# A nanobody against an archaeal HicA toxin

The target was a type II toxin-antitoxin system HicA family toxin from Archaea.

Target sequence: MMKLPVISGKEMAKFLAGLGFMQIGQRGSHVIFLKEIAGRRCKPVVPLHSELAPGTLLSIIKQAGMTRKEFMELYYKR

Starting nanobody: ELQLVESGGGLVQAGGSLTVSCAASGFTFSTVAMGWSRQAPGKERELVAYISRGGSTYYEDTVKGRFTISRDNAKNTLYLQMNSLKPEDTAMYYCARFSSGIYYKTYWGQGTQVTVSG

Here is the predicted structure of the unmutated complex.
């Protein structure tokens, strides 16, 4: 129901780090994270743009092993 | 001040074994995930292994079964035991302290060279 937040790449990176994702690399303006969830390796890549396009944010959420609903619950519950 | 000092690198023959170590200081070692990455000449740095604060481990597919990561929280030391070494394991090996809480950036050491001949 709630709309995706408008957030920066740095804000998204900090959010993922707070969920236990570890930065395992950086390639230019893109940071690469890793977290193992239920035996699966989730490797979201976050562009450090000042504002993430909604499609980019949704892609990162999926790469992080979350549904949109799970992301929204975690983000707004903080 | 945060420091990661790798040691134990060297020249080893293919099929041989080597242990590299990382002495850590300047942070509470037992509360963070630690790991090893490597970079071969002309290649991008790649994650090799990590170990969580609770001891759970992860290995990159090409080293699984040959490498063992471990940590000694009493000595603030991270280890990587490398067995059945291959020439493609030749790289600079870097100790990593991974982020926790609101920080996302990983701190890397200066590296220790592992060279596998044969």
């Amino acid at each position: 129901m709630m709309k995706l937040p408008v957030i920066s790449g740095k804000e998204m990176a900090k959010f993922l780090a707070g969920l236990g994702f570890m930065q395992i690399g950086q390639r230019g303006s893109h940071v690469i994270f890793l977290k193992e969830i239920a035996g699966r390796r989730c490797k979201p890549v976050v562009p450090l743009h000042s504002e993430l396009a909604p499609g980019t944010l949704l892609s990162i959420i999926k790469q992080a092993g979350m549904t949109r609903k799970e992301f929204m619950e975690l983000y707004y519950k903080r | 001040e945060l420091q990661l000092v790798e040691s134990g690198g060297g020249l080893v023959q293919a099929g041989g074994s080597l242990t590299v170590s990382c002495a850590a200081s300047g942070f509470t070692f037992s509360t963070v995930a630690m790991g090893w990455s490597r970079q071969a000449p002309g290649k991008e740095r790649e994650l090799v292994a990590y170990i969580s604060r609770g001891g759970s481990t992860y290995y990159e597919d090409t080293v699984k079964g040959r490498f063992t990561i471990s940590r000694d929280n009493a000595k603030n030391t991270l280890y990587l035991q490398m067995n059945s070494l291959k020439p493609e394991d030749t790289a600079m090996y870097y100790c990593a302290r991974f982020s926790s809480g609101i920080y996302y950036k990983t701190y890397w050491g200066q590296g220790t060279q592992v060279t596998v001949s044969g």

All structures and binding changes were predicted computationally, and none was confirmed by measurement.

## CDR2 and the far end of CDR3

Candidate 1, Y to Q at position 58 and Y to W at position 104, seemed in the prediction to hurt binding. In the starting parent, Y58 of CDR2 lay against target L34 and R41 and hydrogen-bonded to the latter, while Y104 of CDR3 met target A13 and F33. The candidate could not be placed reliably, leaving the responsible mutation unclear.

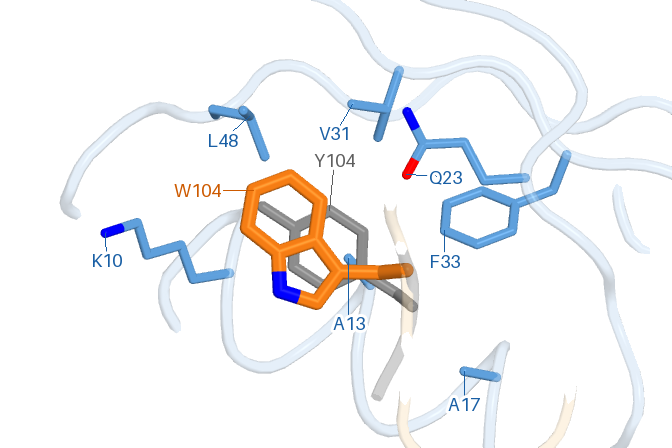
Y to W at position 104 near target A13, V31 and F33, with the old side chain gray, the new one orange and target residues blue. The close-ups each come from a single predicted structure, whose polar contacts are dashed; the discussion ignores those that don't recur across predictions.

Candidate 2, Y to W at position 104 and K to R at position 105, outperformed the parent in predicted binding. W104 kept target A13 and F33 and added K14, Q23, V31 and L48. R105 hydrogen-bonded to target Q26, whereas lysine had only grazed Q23. The larger indole plausibly covered this mostly hydrophobic patch better, though either mutation could have contributed. Both were carried forward.

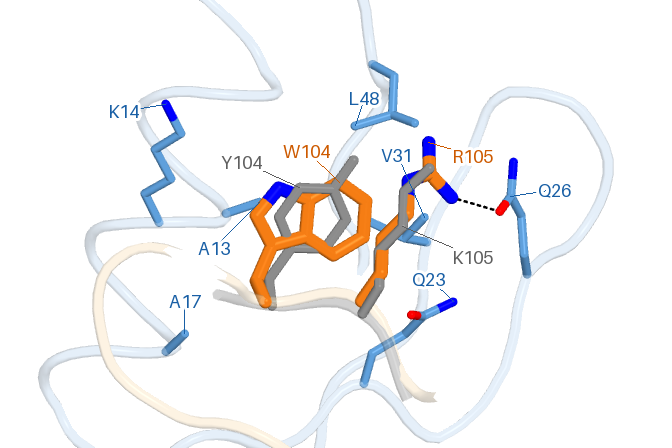
Y to W at position 104 and K to R at position 105, with target A13, Q26, V31 and L48.

## Position 58 and the loop beside the target helix

In candidate 3, Y to L at position 58 and G to R at position 101, the modelled interaction was greatly weakened. No dependable pose emerged. Leucine could not supply tyrosine's hydrogen bond to target R41, and arginine put a positive charge where glycine had skimmed target K14, A17 and G18. Either may have mattered.

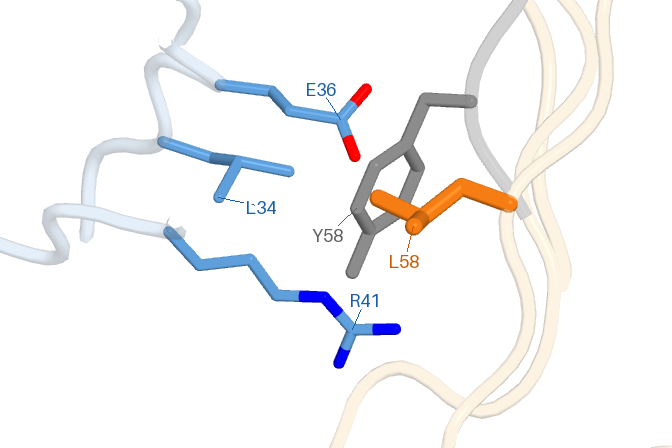
Y to L at position 58, with target L34, E36 and R41.

With G to E at position 101 alone, candidate 4 was expected to bind far worse. Its placement was uncertain, but in this parent the loop may have needed glycine's small size or flexibility beside the target helix.

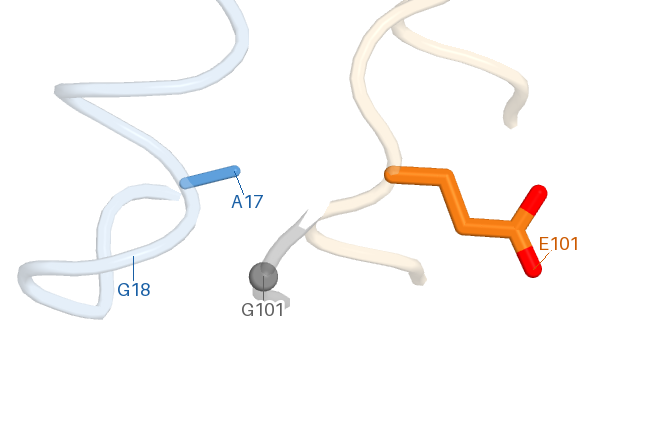
G to E at position 101, laid onto the parent's pose beside target A17 and G18.

Predicted binding with candidate 5, G to Y at position 101 and R to L at position 105, worsened sharply. A bulky ring replaced glycine, and leucine could not reproduce arginine's hydrogen bond to target Q26. Without a reliable pose, both remained possible causes.

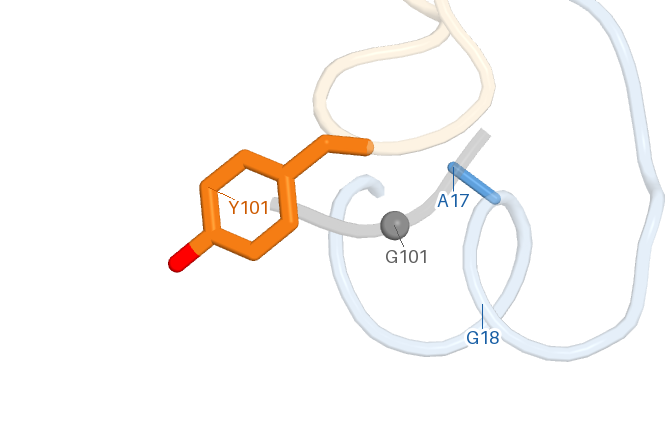
G to Y at position 101, laid onto the parent's pose beside target A17 and G18.

Benchmarked against the parent, candidate 6, I to Y at position 102 and R to G at position 105, ranked lower for predicted binding. I102 had rested on target K14, and R105 had bonded to target Q26. The new contacts were unresolved, though glycine removed that bonding side chain and may have loosened the loop.

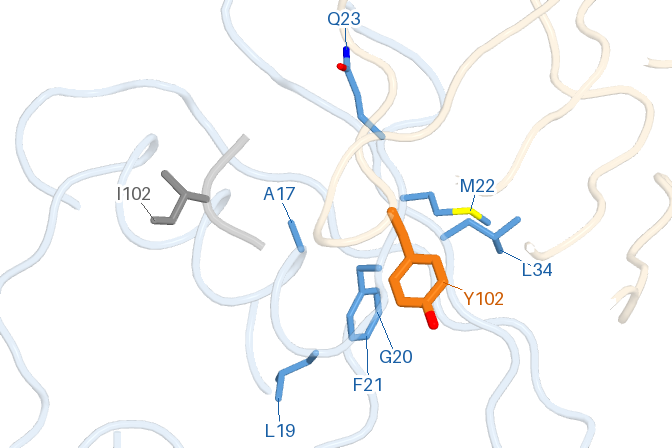
I to Y at position 102, laid onto the parent's pose near target A17, F21 and M22.

## The face against the target strands

Candidate 7, F to L at position 98 and S to T at position 100, appeared to hurt computed binding. F98 had covered target M22, Q23 and I24, while S100 only brushed target A17. Leucine perhaps fitted that strand less well, but no trustworthy pose was available to check.

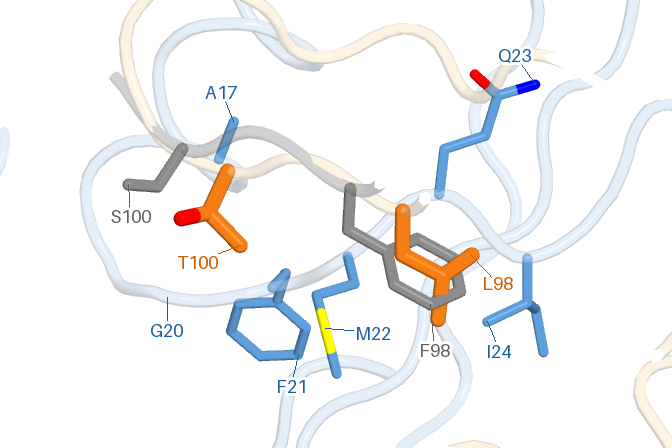
F to L at position 98 and S to T at position 100, with target A17, M22, Q23 and I24.

Candidate 8, F to L at position 98 and W to F at position 104, fell far short of the parent in the prediction. It could not be positioned with confidence. Shrinking both side chains probably reduced packing on the target strand and on the neighbouring patch around V31, F33 and L48.

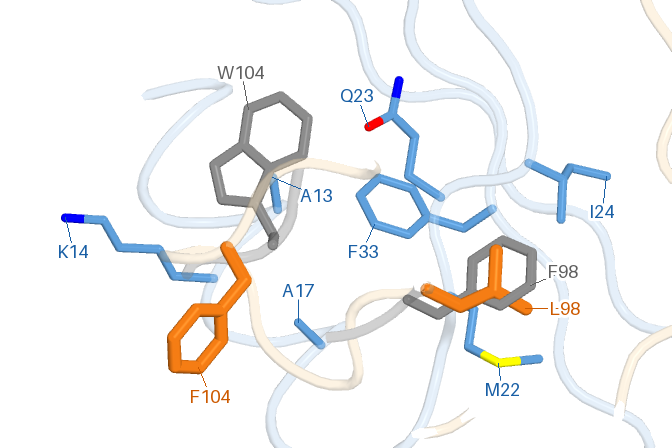
F to L at position 98 and W to F at position 104, laid onto the parent's pose near target A13, M22 and F33.

In candidate 9, Y to R at position 58 and R to G at position 105, the predicted interaction was much weaker. The pose was uncertain, but R58 may have repelled target R41, and glycine gave up the side chain that had reached target Q26.

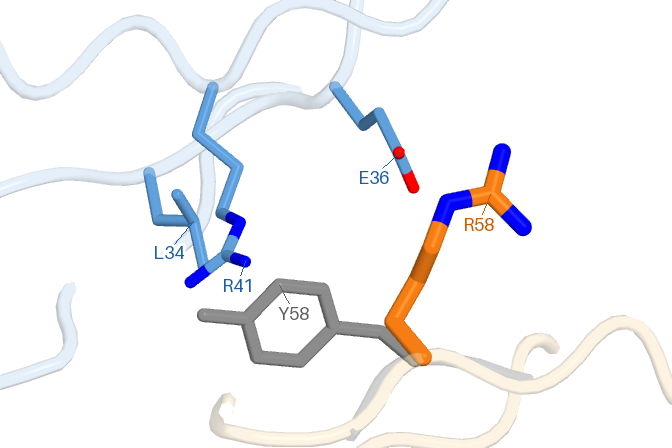
Y to R at position 58, laid onto the parent's pose near target L34, E36 and R41.

Given F to V at position 98 and I to Q at position 102, candidate 10 was expected to bind worse. No pose was convincing. Short, branched valine may have failed to reach target M22, while glutamine replaced a hydrophobic neighbour of target K14.

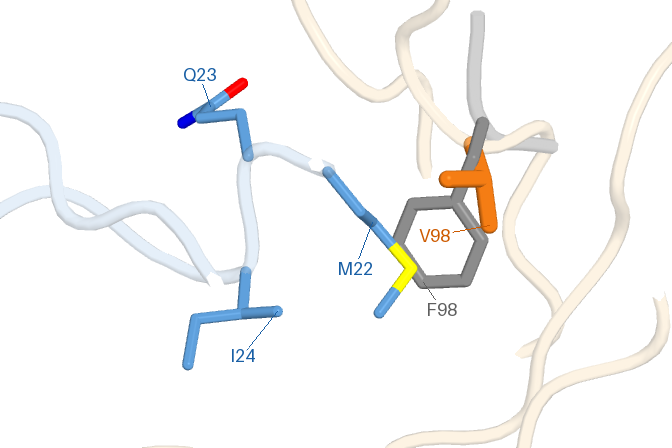
F to V at position 98, with target M22, Q23 and I24.

Predicted binding with candidate 11, A to V at position 33 and F to M at position 98, improved. In CDR1, V33 pressed against target M22, which alanine had hardly reached. M98 kept only M22 of phenylalanine's three target partners. Binder S99 gained a hydrogen bond to the backbone of target Q23, while binder W104 lost its Q23 contact. Flexible methionine may have let the loop settle against the strand, although neither mutation was tested alone. Both entered the parent.

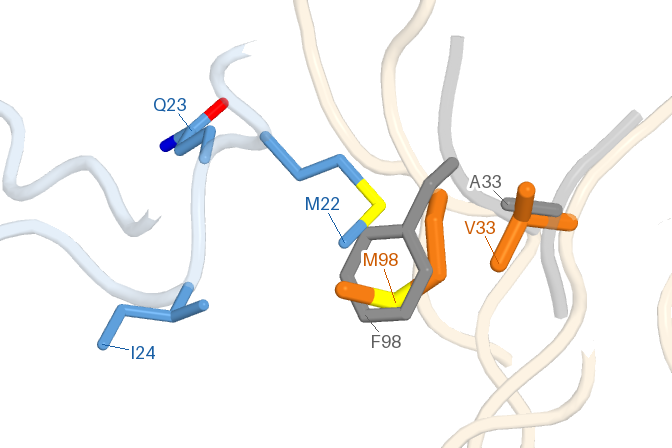
A to V at position 33 and F to M at position 98, with target M22, Q23 and I24.

## The middle of CDR3 and its neighbours

Against this parent, candidate 12, G to E at position 101, ranked higher for predicted binding and was kept. Glutamate, like glycine, only skimmed target A17 and G18, so the contacts did not explain the gain. The same mutation had fared very poorly in candidate 4, suggesting that the changes at positions 33 and 98 had altered what the loop could accommodate.

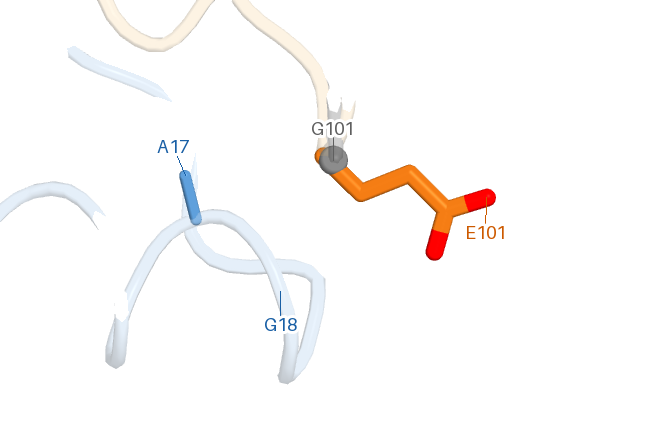
G to E at position 101, with target A17 and G18.

Candidate 13, S to T at position 100 and E to G at position 101, seemed to impair modelled binding. T100 lost serine's light contact with target A17, and G101 skimmed the helix as glutamate had. The result agreed with a preference for E101 in this parent, though threonine may also have contributed.

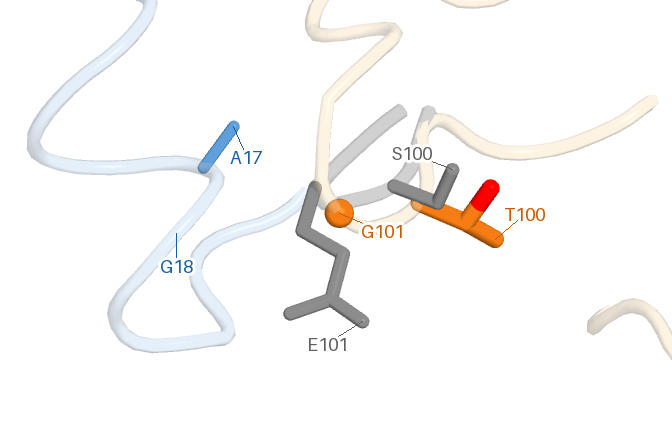
S to T at position 100 and E to G at position 101, with target A17 and G18.

Candidate 14, S to F at position 100, greatly underperformed the parent in predicted binding. Serine had made little contact with target A17, yet replacing it left no reliable pose. The loop may have lacked room for a ring there.

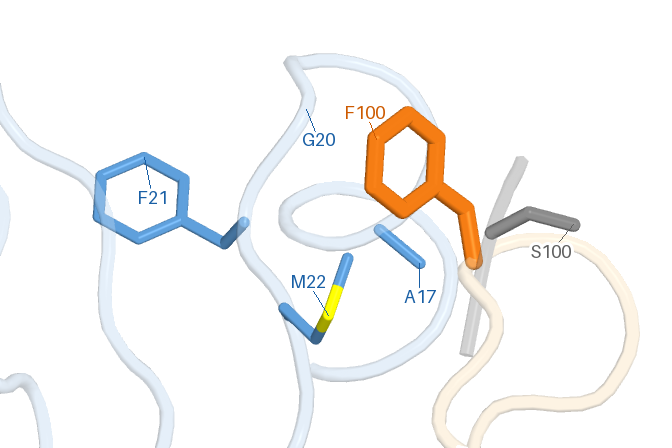
S to F at position 100, with target A17, G20, F21 and M22.

In candidate 15, V to T at position 33 and S to T at position 100, the computed interaction was severely weakened. Its contacts could not be assigned. T33 swapped a methyl for a hydroxyl, probably a poor match for hydrophobic target M22, while branching at position 100 may have strained the loop.

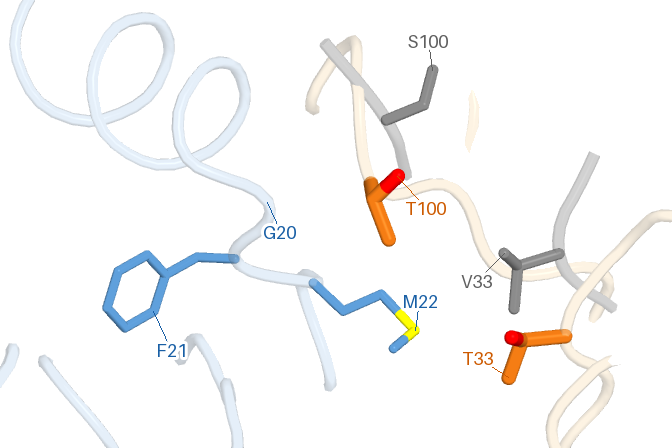
V to T at position 33 and S to T at position 100, with target G20, F21 and M22.

With S to F at position 99, candidate 16 was expected to bind far worse. S99 had hydrogen-bonded to the backbone of target Q23. The new pose was unreliable, but a large ring plausibly prevented such a close approach to the strand.

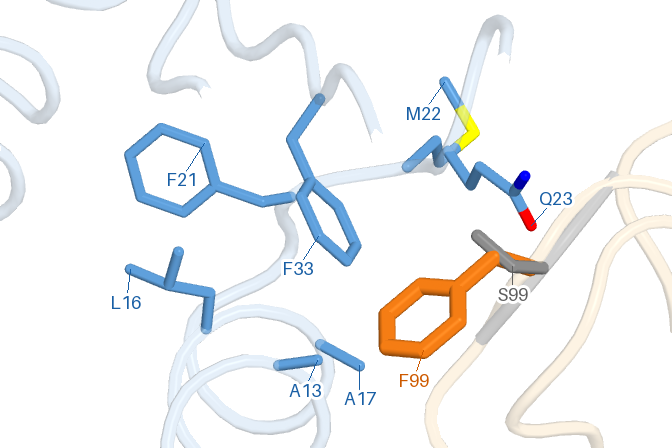
S to F at position 99, laid onto the parent's pose near target F21, M22, Q23 and F33.

Predicted binding with candidate 17, I to Y at position 102 and Y to D at position 103, improved. Neither position held a steady target contact before or after. Elsewhere, binder S99 gained packing against target M22 and binder W108 against target Q23, while binder R105 lost its bond to target Q26 and came near the like-charged K10. These mixed shifts did not clearly explain the gain, which may have come through loop shape. Both mutations were retained.

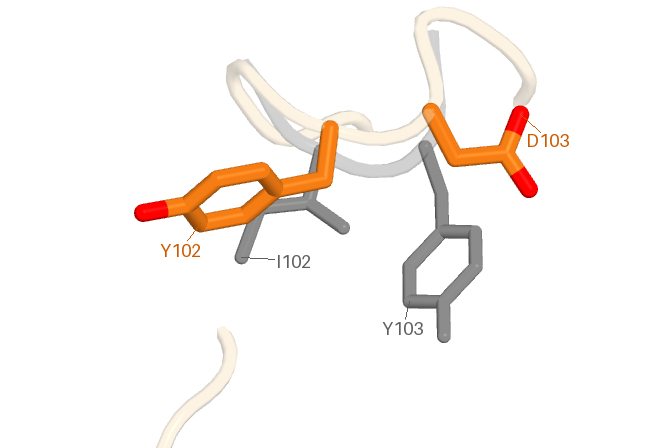
I to Y at position 102 and Y to D at position 103, with no target residue close enough to draw.

Compared with that parent, candidate 18, Y to L at position 58 and S to H at position 99, ranked far lower for predicted binding. Y58 had contacted target L34, E36 and R41, and S99 had sat against target M22 and Q23. No dependable pose remained, but both mutations plausibly disturbed packing and a hydrogen bond.

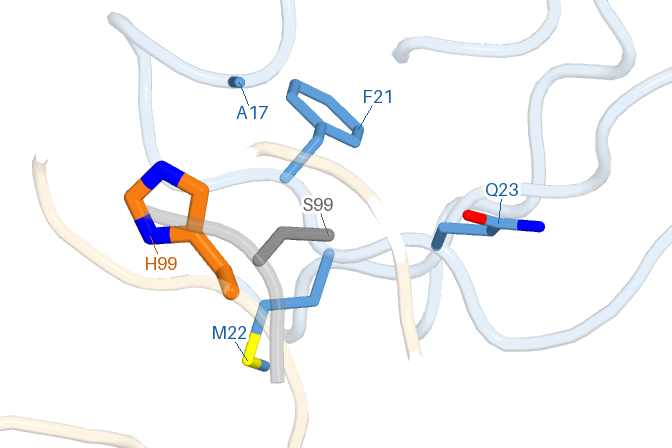
S to H at position 99, with target A17, F21, M22 and Q23.

## The whole interface

Candidate 17 was the best overall, with a confidently modelled interface and far better predicted binding than the start. It carried the new residues V33, M98, E101, Y102, D103, W104 and R105.

Final sequence: ELQLVESGGGLVQAGGSLTVSCAASGFTFSTVVMGWSRQAPGKERELVAYISRGGSTYYEDTVKGRFTISRDNAKNTLYLQMNSLKPEDTAMYYCARMSSEYDWRTYWGQGTQVTVSG

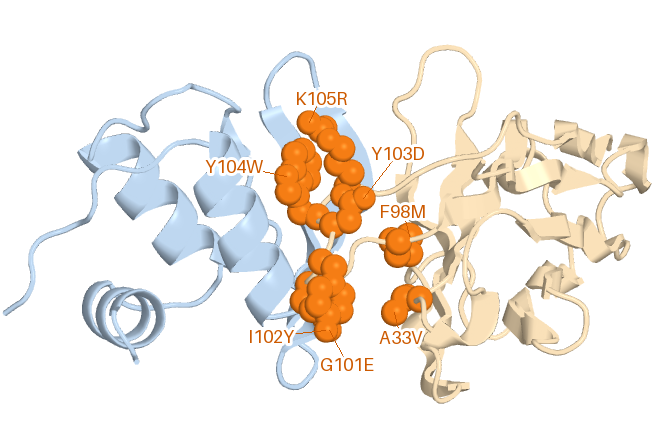
The final complex, with the target pale blue, the binder pale orange and side chains that differ from the start as orange spheres.

The predictions favored hydrophobic cover for target M22, supplied by binder V33, Y50 and M98, and a large aromatic, W104, on target A13, K14, V31, F33 and L48. Small polar S99 and T106 hydrogen-bonded to the backbone of target Q23, while framework L47 and W108 covered target I24. Acidic side chains met the target's arginines, with binder E44 pairing with R27, and binder E60 and D61 with R41. Binder Y58 offered R41 both a ring and a hydrogen bond.

The predictions disfavored phenylalanine at positions 99 and 100. Candidates that replaced Y58, put leucine or valine at 98, or put threonine at 33 or 100 also lost, although each carried a second mutation. Glutamate at 101 was favored only once V33 and M98 were present, so a mutation rejected in one parent may deserve another test after nearby packing changes.